# Reading a nanobody interface with peptide deformylase

The starting design is a nanobody that sits against strands and neighbouring loops of bacterial peptide deformylase, using all three CDRs and part of its framework. Every structure and every effect on binding described here is computed rather than measured.

Target sequence: MAILPICKYPDPVLAEKCAEIDRVDDELRRLAQDMIDTMYDAPGVGLAAPQVGRAIRMVVVDTAEDDKRGTPMVLINPRVVAKRGQLVWDEACLSVPDYRADVVRASEVVVEAGDLEGNDLRIEAEGLTAVCLQHEIDHLDGVLFLDHISSLKRAMYRKRRLKQLRRDGQ

Starting nanobody: QVQLQESGGGLVQAGGSLRLSCVASGRISSIALGVWFRQAPGKERKFVAAITRSATSYAESVKGRFTISRDNAKNTVHLQMNSLKPEDTAVYYCHSGFEDSFGYYWGKGTQVTVSS

Computed backbone of the complex, before any changes:
Amino acid sequence: MAILPICKYPDPVLAEKCAEIDRVDDELRRLAQDMIDTMYDAPGVGLAAPQVGRAIRMVVVDTAEDDKRGTPMVLINPRVVAKRGQLVWDEACLSVPDYRADVVRASEVVVEAGDLEGNDLRIEAEGLTAVCLQHEIDHLDGVLFLDHISSLKRAMYRKRRLKQLRRDGQ
Amino acid sequence: QVQLQESGGGLVQAGGSLRLSCVASGRISSIALGVWFRQAPGKERKFVAAITRSATSYAESVKGRFTISRDNAKNTVHLQMNSLKPEDTAVYYCHSGFEDSFGYYWGKGTQVTVSS
């Protein structure tokens, strides 16, 4: 078990288009477990591999209620194959410190992916899970929730974040 | 520590109304997100309604019958449920996030039973 460092905006890895995963080996399984442990420790309901410095197409998600958490999804090469409806959700991200914003998402999605066993998955999701899947899959394309808000709000956050980093000696 | 407590559930006849409340306590700021989910026996938890600073959103099955609202002064999210149907029978869970905290919180649920 390892708790991995979480990359923070504006770390360049968060803007990378991540590589497809060709095969699931023991190294990938260890990374998936470390990502799961990191997600629970933070805590969060999802985590994408670029958030832990690995530009590959893997995400972990567990949107279950508090006392039923512990059965996460691990998604390999996930993609949204269908979207329907809209909702507005207040989003936050482990990689975007001290910020939350309203983001428009599809209210329902269908995601296709592989799992750690090599099986094909088809996930129909709504509500929180739909939001989480869209959020995490965006990371694999170098897209943050900041990219879905107004350019003014994004610029204000960037200015504040850079000021904070200079104060912290970075 | 933030704690969410639902209330207002109960038994009601089809066509009736109930008003659910979810009160947040602890060190909290304004409500950034208030959500109601519901879970029928043996089913997965399903989205019902959400409220943010700028918008409300509803599942298609409840649109026009349910109204979500919030009272930031009391750190409370409400769900007004009208024209209730037997298929609305479920445990209703509140799920909320706050402006100055990371993460989201769940309540423990309140039972709504709609008899025909």

Numbering is sequential along each chain, with no antibody scheme. The binder's L33, V35, F47, A50 and T52 surround target W89. CDR2 hydrogen-bonds to target V88 and D102, CDR3 reaches target R100, and framework residues meet target E65 and D66.

Each design makes one or two swaps in the parent, meaning the best nanobody so far.

## 1. L33F

Binder L33, in CDR1, rests against target W89 and D90. Does L33F make the association less stable?

Yes, it is predicted to be less stable, and the parent stays. The binder cannot be placed reliably, so crowding by the larger ring is only a guess.

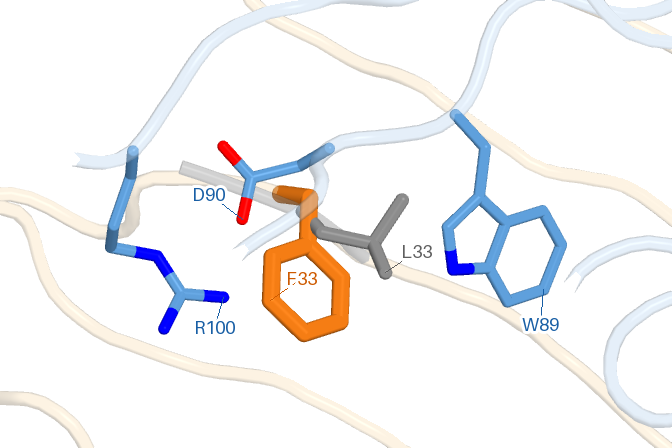
L33F beside target W89, D90 and R100, with the old side chain gray, the new one orange and target residues blue. Dashes in these pictures mark polar contacts in a single prediction; some don't hold up in repeat predictions, and the text doesn't count them.

## 2. R53F and S101T

Binder R53, in CDR2, grazes target D102, while the backbone of S101, in CDR3, hydrogen-bonds to target R100. Would you expect R53F with S101T to make a better or a worse binder?

A worse binder, by prediction. Its placement is uncertain, and neither swap can be blamed separately.

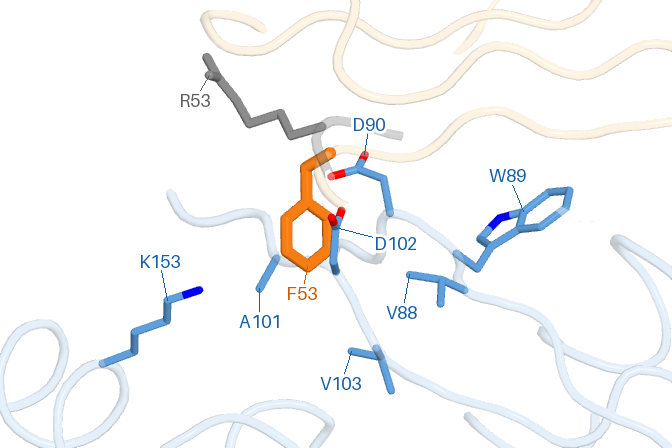
R53F laid onto the parent's pose, near target D90, A101 and D102.

## 3. T52F

Binder T52, in CDR2, touches target V88, W89 and D102, and hydrogen-bonds to the last. How does T52F change binding?

It erodes predicted binding, leaving no dependable pose. Phenylalanine lacks threonine's hydroxyl and may also be too bulky here.

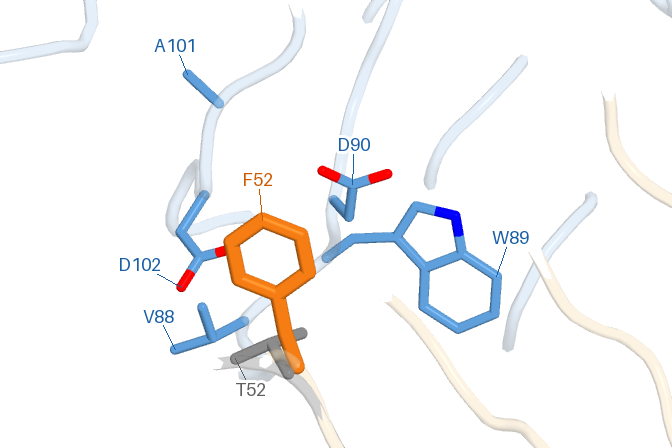
T52F laid onto the parent's pose, near target V88, W89 and D102.

## 4. Y104N

Binder Y104, in CDR3, hydrogen-bonds to target R100 and the backbone of target D90. Does Y104N destabilize the complex?

Yes, the modelled complex is less stable, and its arrangement is unclear. In this parent, the shorter asparagine may be unable to replace tyrosine's bonds.

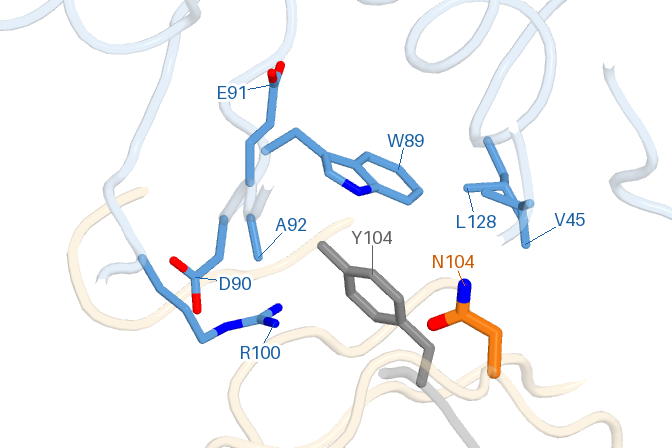
Y104N with target W89, D90, A92 and R100.

## 5. L33F and S57N

Binder L33 lies against target W89 and D90. In CDR2, S57 touches target L87 and hydrogen-bonds to the backbone of target V88. Do L33F and S57N together give a better or a worse binder?

A better one, the prediction says, and it becomes the parent. F33 leans on target D90, N57 keeps the backbone bond, and binder Y104 loses its hydrogen bonds. Since L33F alone fares worse, S57N appears to tip the balance, though its effect without F33 is unknown. The contacts do not explain the gain.

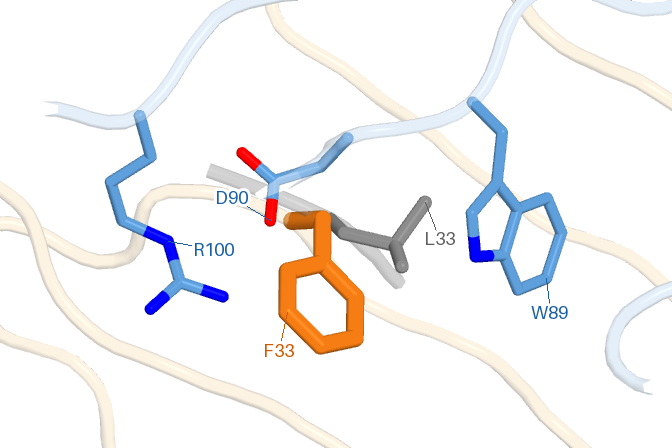
L33F in the paired design, with target W89, D90 and R100.

## 6. F98M

In this parent, F98 of CDR3 only brushes target R100. What does F98M do to binding?

It weakens computed binding. Methionine stays just as peripheral, while binder R53 gains contact with target R100. Neither observation explains the loss; perhaps the ring helps shape CDR3.

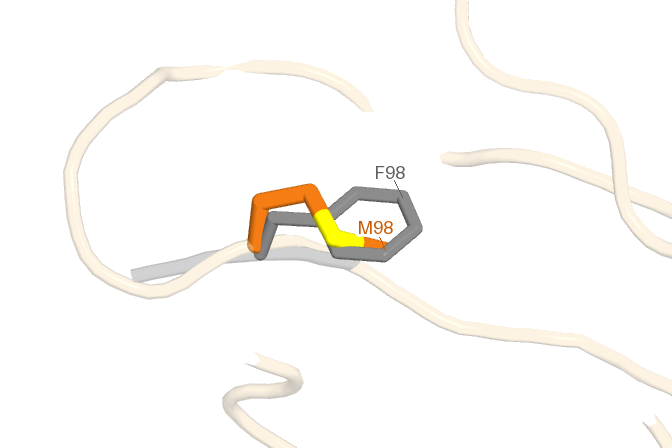
F98M, with no target residue close enough to draw.

## 7. Y104N

Binder Y104 now makes only faint contact with target A92 and R100. Does Y104N make this association less stable?

No, it is predicted to become more stable, and the swap is kept. N104 hydrogen-bonds to target R100, and binder A32 settles against the same arginine. The contrast with design 4 suggests that context matters: tyrosine has already lost its bonds here, so replacing it probably costs little.

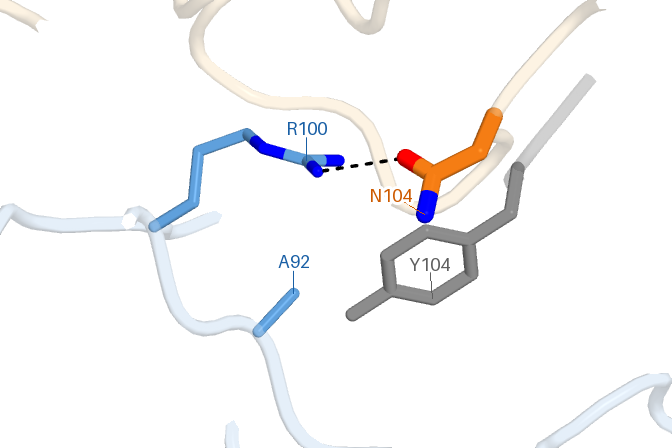
Y104N beside target A92 and R100.

## 8. S54D

Binder S54, in CDR2, hydrogen-bonds to target D102 through both backbone and side chain. Can you judge whether S54D makes a better or a worse binder?

A worse one in the model. The backbone bond survives, but the side-chain bond gives way to a negative charge beside target D102. Repulsion between the carboxylates is the likely cause.

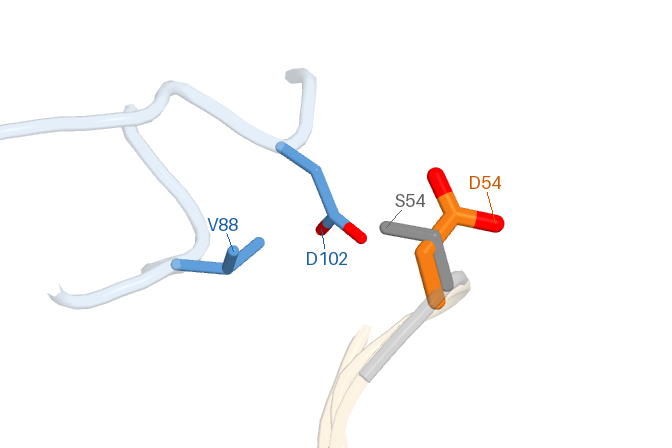
S54D beside target V88 and D102.

## 9. G103N

Binder G103, in CDR3, lightly touches target R100. How does G103N affect binding?

It leaves predicted binding about the same, so the parent keeps glycine. Asparagine skims target P43 and R100, and binder D100 loses its salt bridge to target R160. The contacts do not show what offsets that loss.

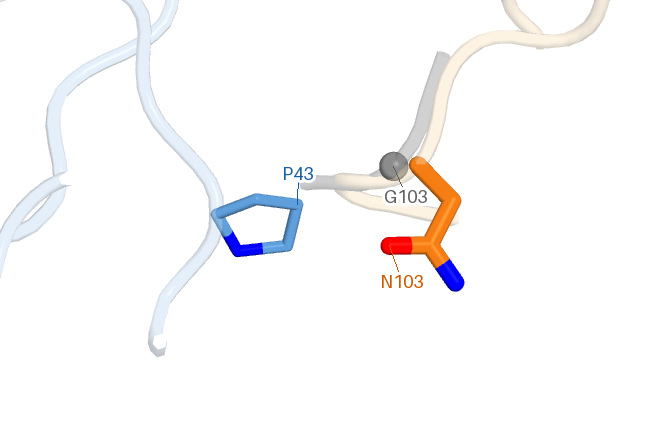
G103N near target P43.

## 10. T52H and S101Y

Binder T52 rests on target W89 and hydrogen-bonds to target D102, while the backbone of binder S101 bonds to target R100. Do T52H and S101Y loosen the association?

Yes, it is computed to be far less stable, with no trustworthy pose. Either ring could crowd the interface, but this design cannot separate their effects.

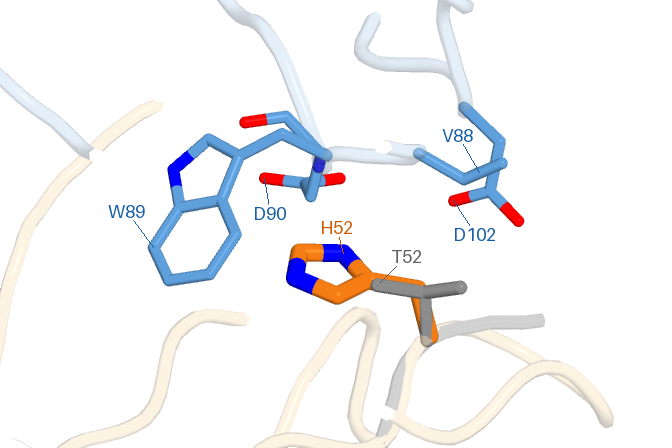
T52H from the paired design, laid onto the parent's pose near target W89 and D102.

## 11. N57Y

Binder N57 hydrogen-bonds to the backbone of target V88. Is the binder better or worse with N57Y?

Far worse, by prediction, and its position becomes uncertain. Serine and asparagine both bond to this strand, whereas tyrosine is probably too long to do so without displacing CDR2.

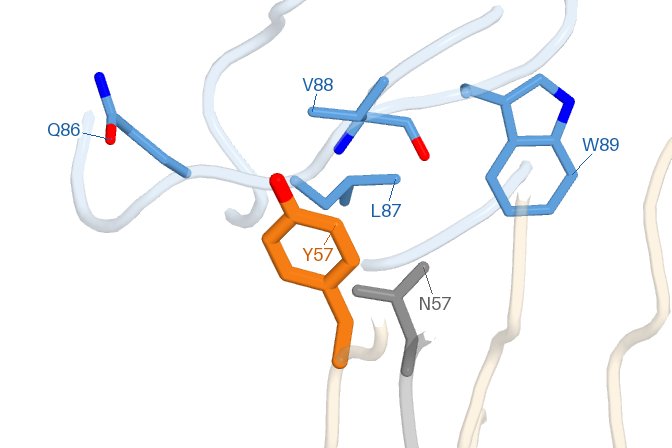
N57Y with target Q86, L87, V88 and W89.

## 12. T52H

Binder T52 still links target W89 and D102. How does T52H alone change binding?

It sharply erodes modelled binding, and no reliable arrangement emerges. A large loss therefore does not require S101Y. Histidine can form hydrogen bonds, so its size or geometry seems the likelier problem.

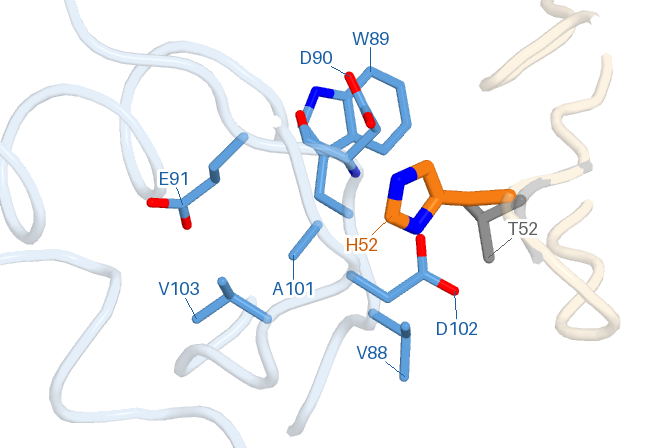
T52H laid onto the parent's pose, near target V88, W89, D90 and D102.

## 13. D100T

Binder D100, in CDR3, forms a salt bridge with R160 on a target helix. Does D100T make the complex less stable?

Yes, far less stable in the prediction. Threonine finds no lasting partner, although binder R53 gains contact with target R100. Design 9 loses the same bridge without a clear penalty, so aspartate may also matter through its overall charge or its effect on loop shape.

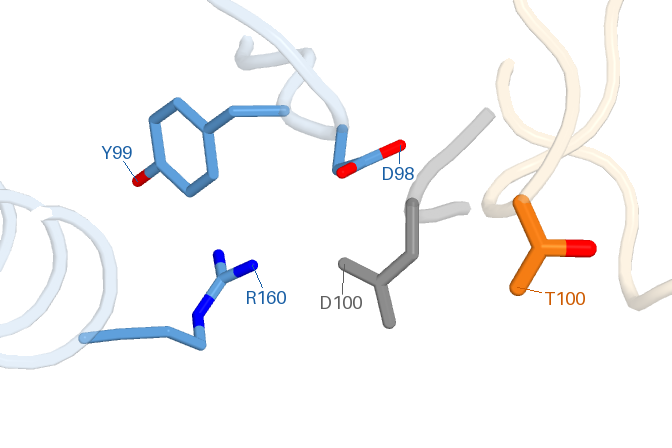
D100T with target D98, Y99 and R160.

## 14. F102N

Binder F102, in CDR3, nestles against target A92, C93 and L94, and its backbone bonds to target R100. Would you call the binder better or worse after F102N?

Far better, as computed, and this design becomes the parent. N102 hydrogen-bonds to the backbones of target C93, V96 and D98, touches target P97 and keeps the bond to target R100. Its amide probably satisfies backbone groups that a phenyl ring cannot.

In the framework, binder E44 now lies against target K68, and binder R45 gains hydrogen bonds to target E65 and D66.

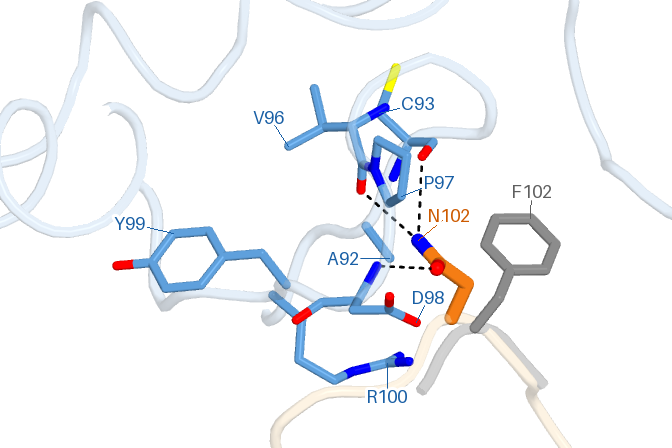
F102N among target C93, V96, P97, D98 and R100.

## 15. N102H

Binder N102 bonds to backbone groups of target C93, V96 and D98. What does N102H do to binding?

It reduces predicted binding. Histidine loses those bonds and only grazes target D98 and R100. Polarity alone seems insufficient: the site apparently suits asparagine's length and shape.

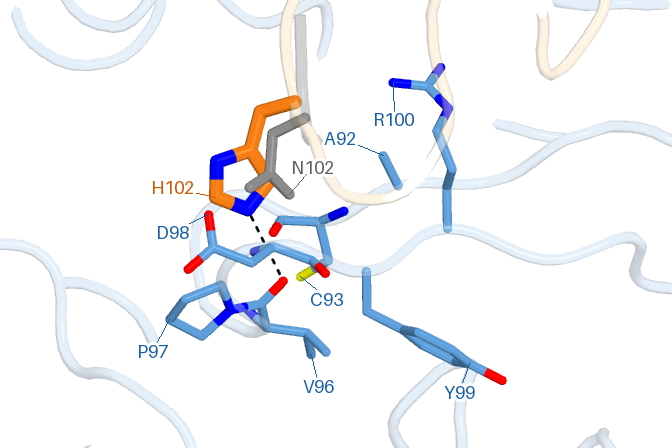
N102H among target C93, V96, D98 and R100.

## 16. F33H and F98Q

Binder F33 now rests against target D90 and R100, while binder F98 scarcely reaches that arginine. Do F33H and F98Q destabilize the association?

Yes, modelled stability falls. H33 still touches target D90 and adds a hydrogen bond to it, but no longer rests on target R100. Q98 remains marginal. Either swap could be responsible, and a new hydrogen bond evidently does not guarantee a gain.

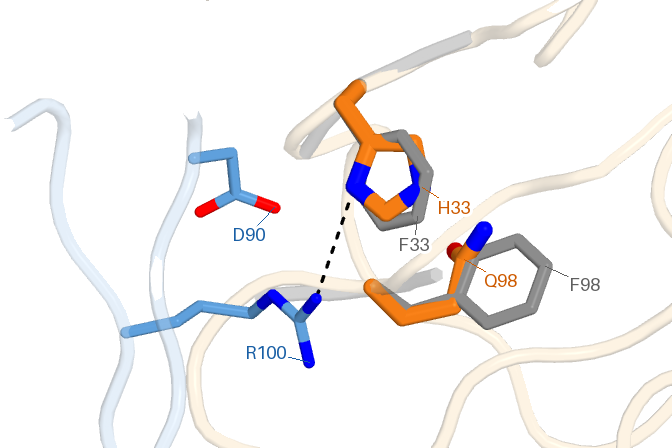
F33H and F98Q with target D90 and R100.

## 17. T52I

Binder T52 contacts target W89 and hydrogen-bonds to target D102. Does T52I give a better or a worse binder?

A far worse one is predicted, with no settled pose. Isoleucine keeps threonine's branching but is larger and lacks the hydroxyl. Together with the phenylalanine and histidine results, this suggests a need for both compactness and a well-placed hydrogen-bond donor.

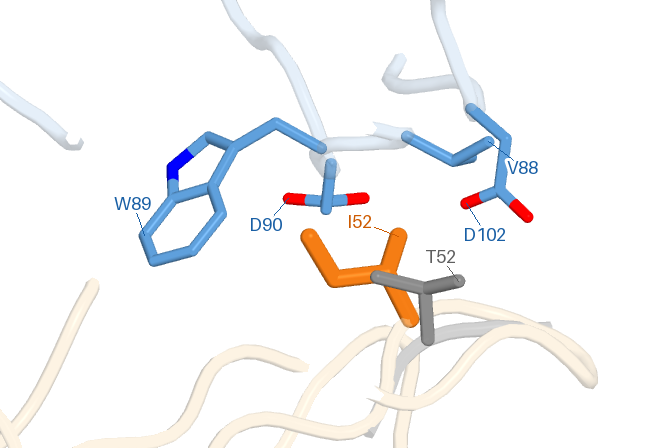
T52I laid onto the parent's pose, near target V88, W89 and D102.

## What this target wants from a binder

Design 14 is the best overall. It carries L33F, S57N, F102N and Y104N, has a confidently modelled interface, and is predicted to bind far better than the start.

Final nanobody: QVQLQESGGGLVQAGGSLRLSCVASGRISSIAFGVWFRQAPGKERKFVAAITRSATNYAESVKGRFTISRDNAKNTVHLQMNSLKPEDTAVYYCHSGFEDSNGNYWGKGTQVTVSS

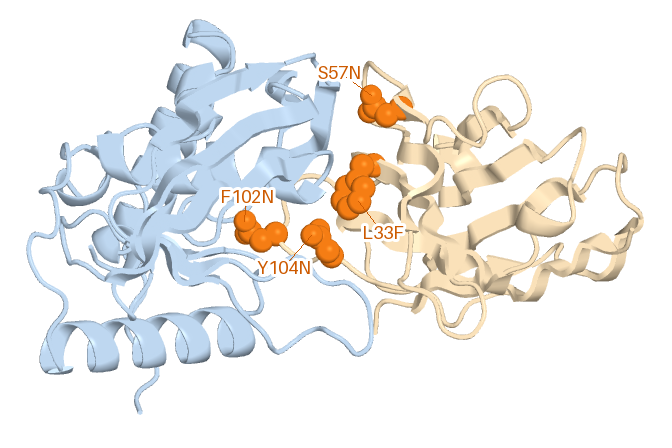
The final complex, with the target pale blue, the binder pale orange and the side chains from L33F, S57N, F102N and Y104N as orange spheres.

The predictions favor a largely hydrophobic patch around target W89, supplied by binder V35, F47, A50 and T52 and bordered by compact polar side chains. In CDR2, they favor T52 and S54 for bonding to target D102, and N57 for the backbone of target V88, paired with F33 in CDR1.

In CDR3, they favor asparagine at 102 for the target backbone around C93 to D98, and aspartate at 100 facing target R160. Asparagine at 104 suits target R100 once binder F33 and N57 are present.

They disfavor bulkier residues at binder position 52, tyrosine at 57, rings at 102 and a negative charge at 54. They also favor keeping binder F98, even though it hardly meets the target.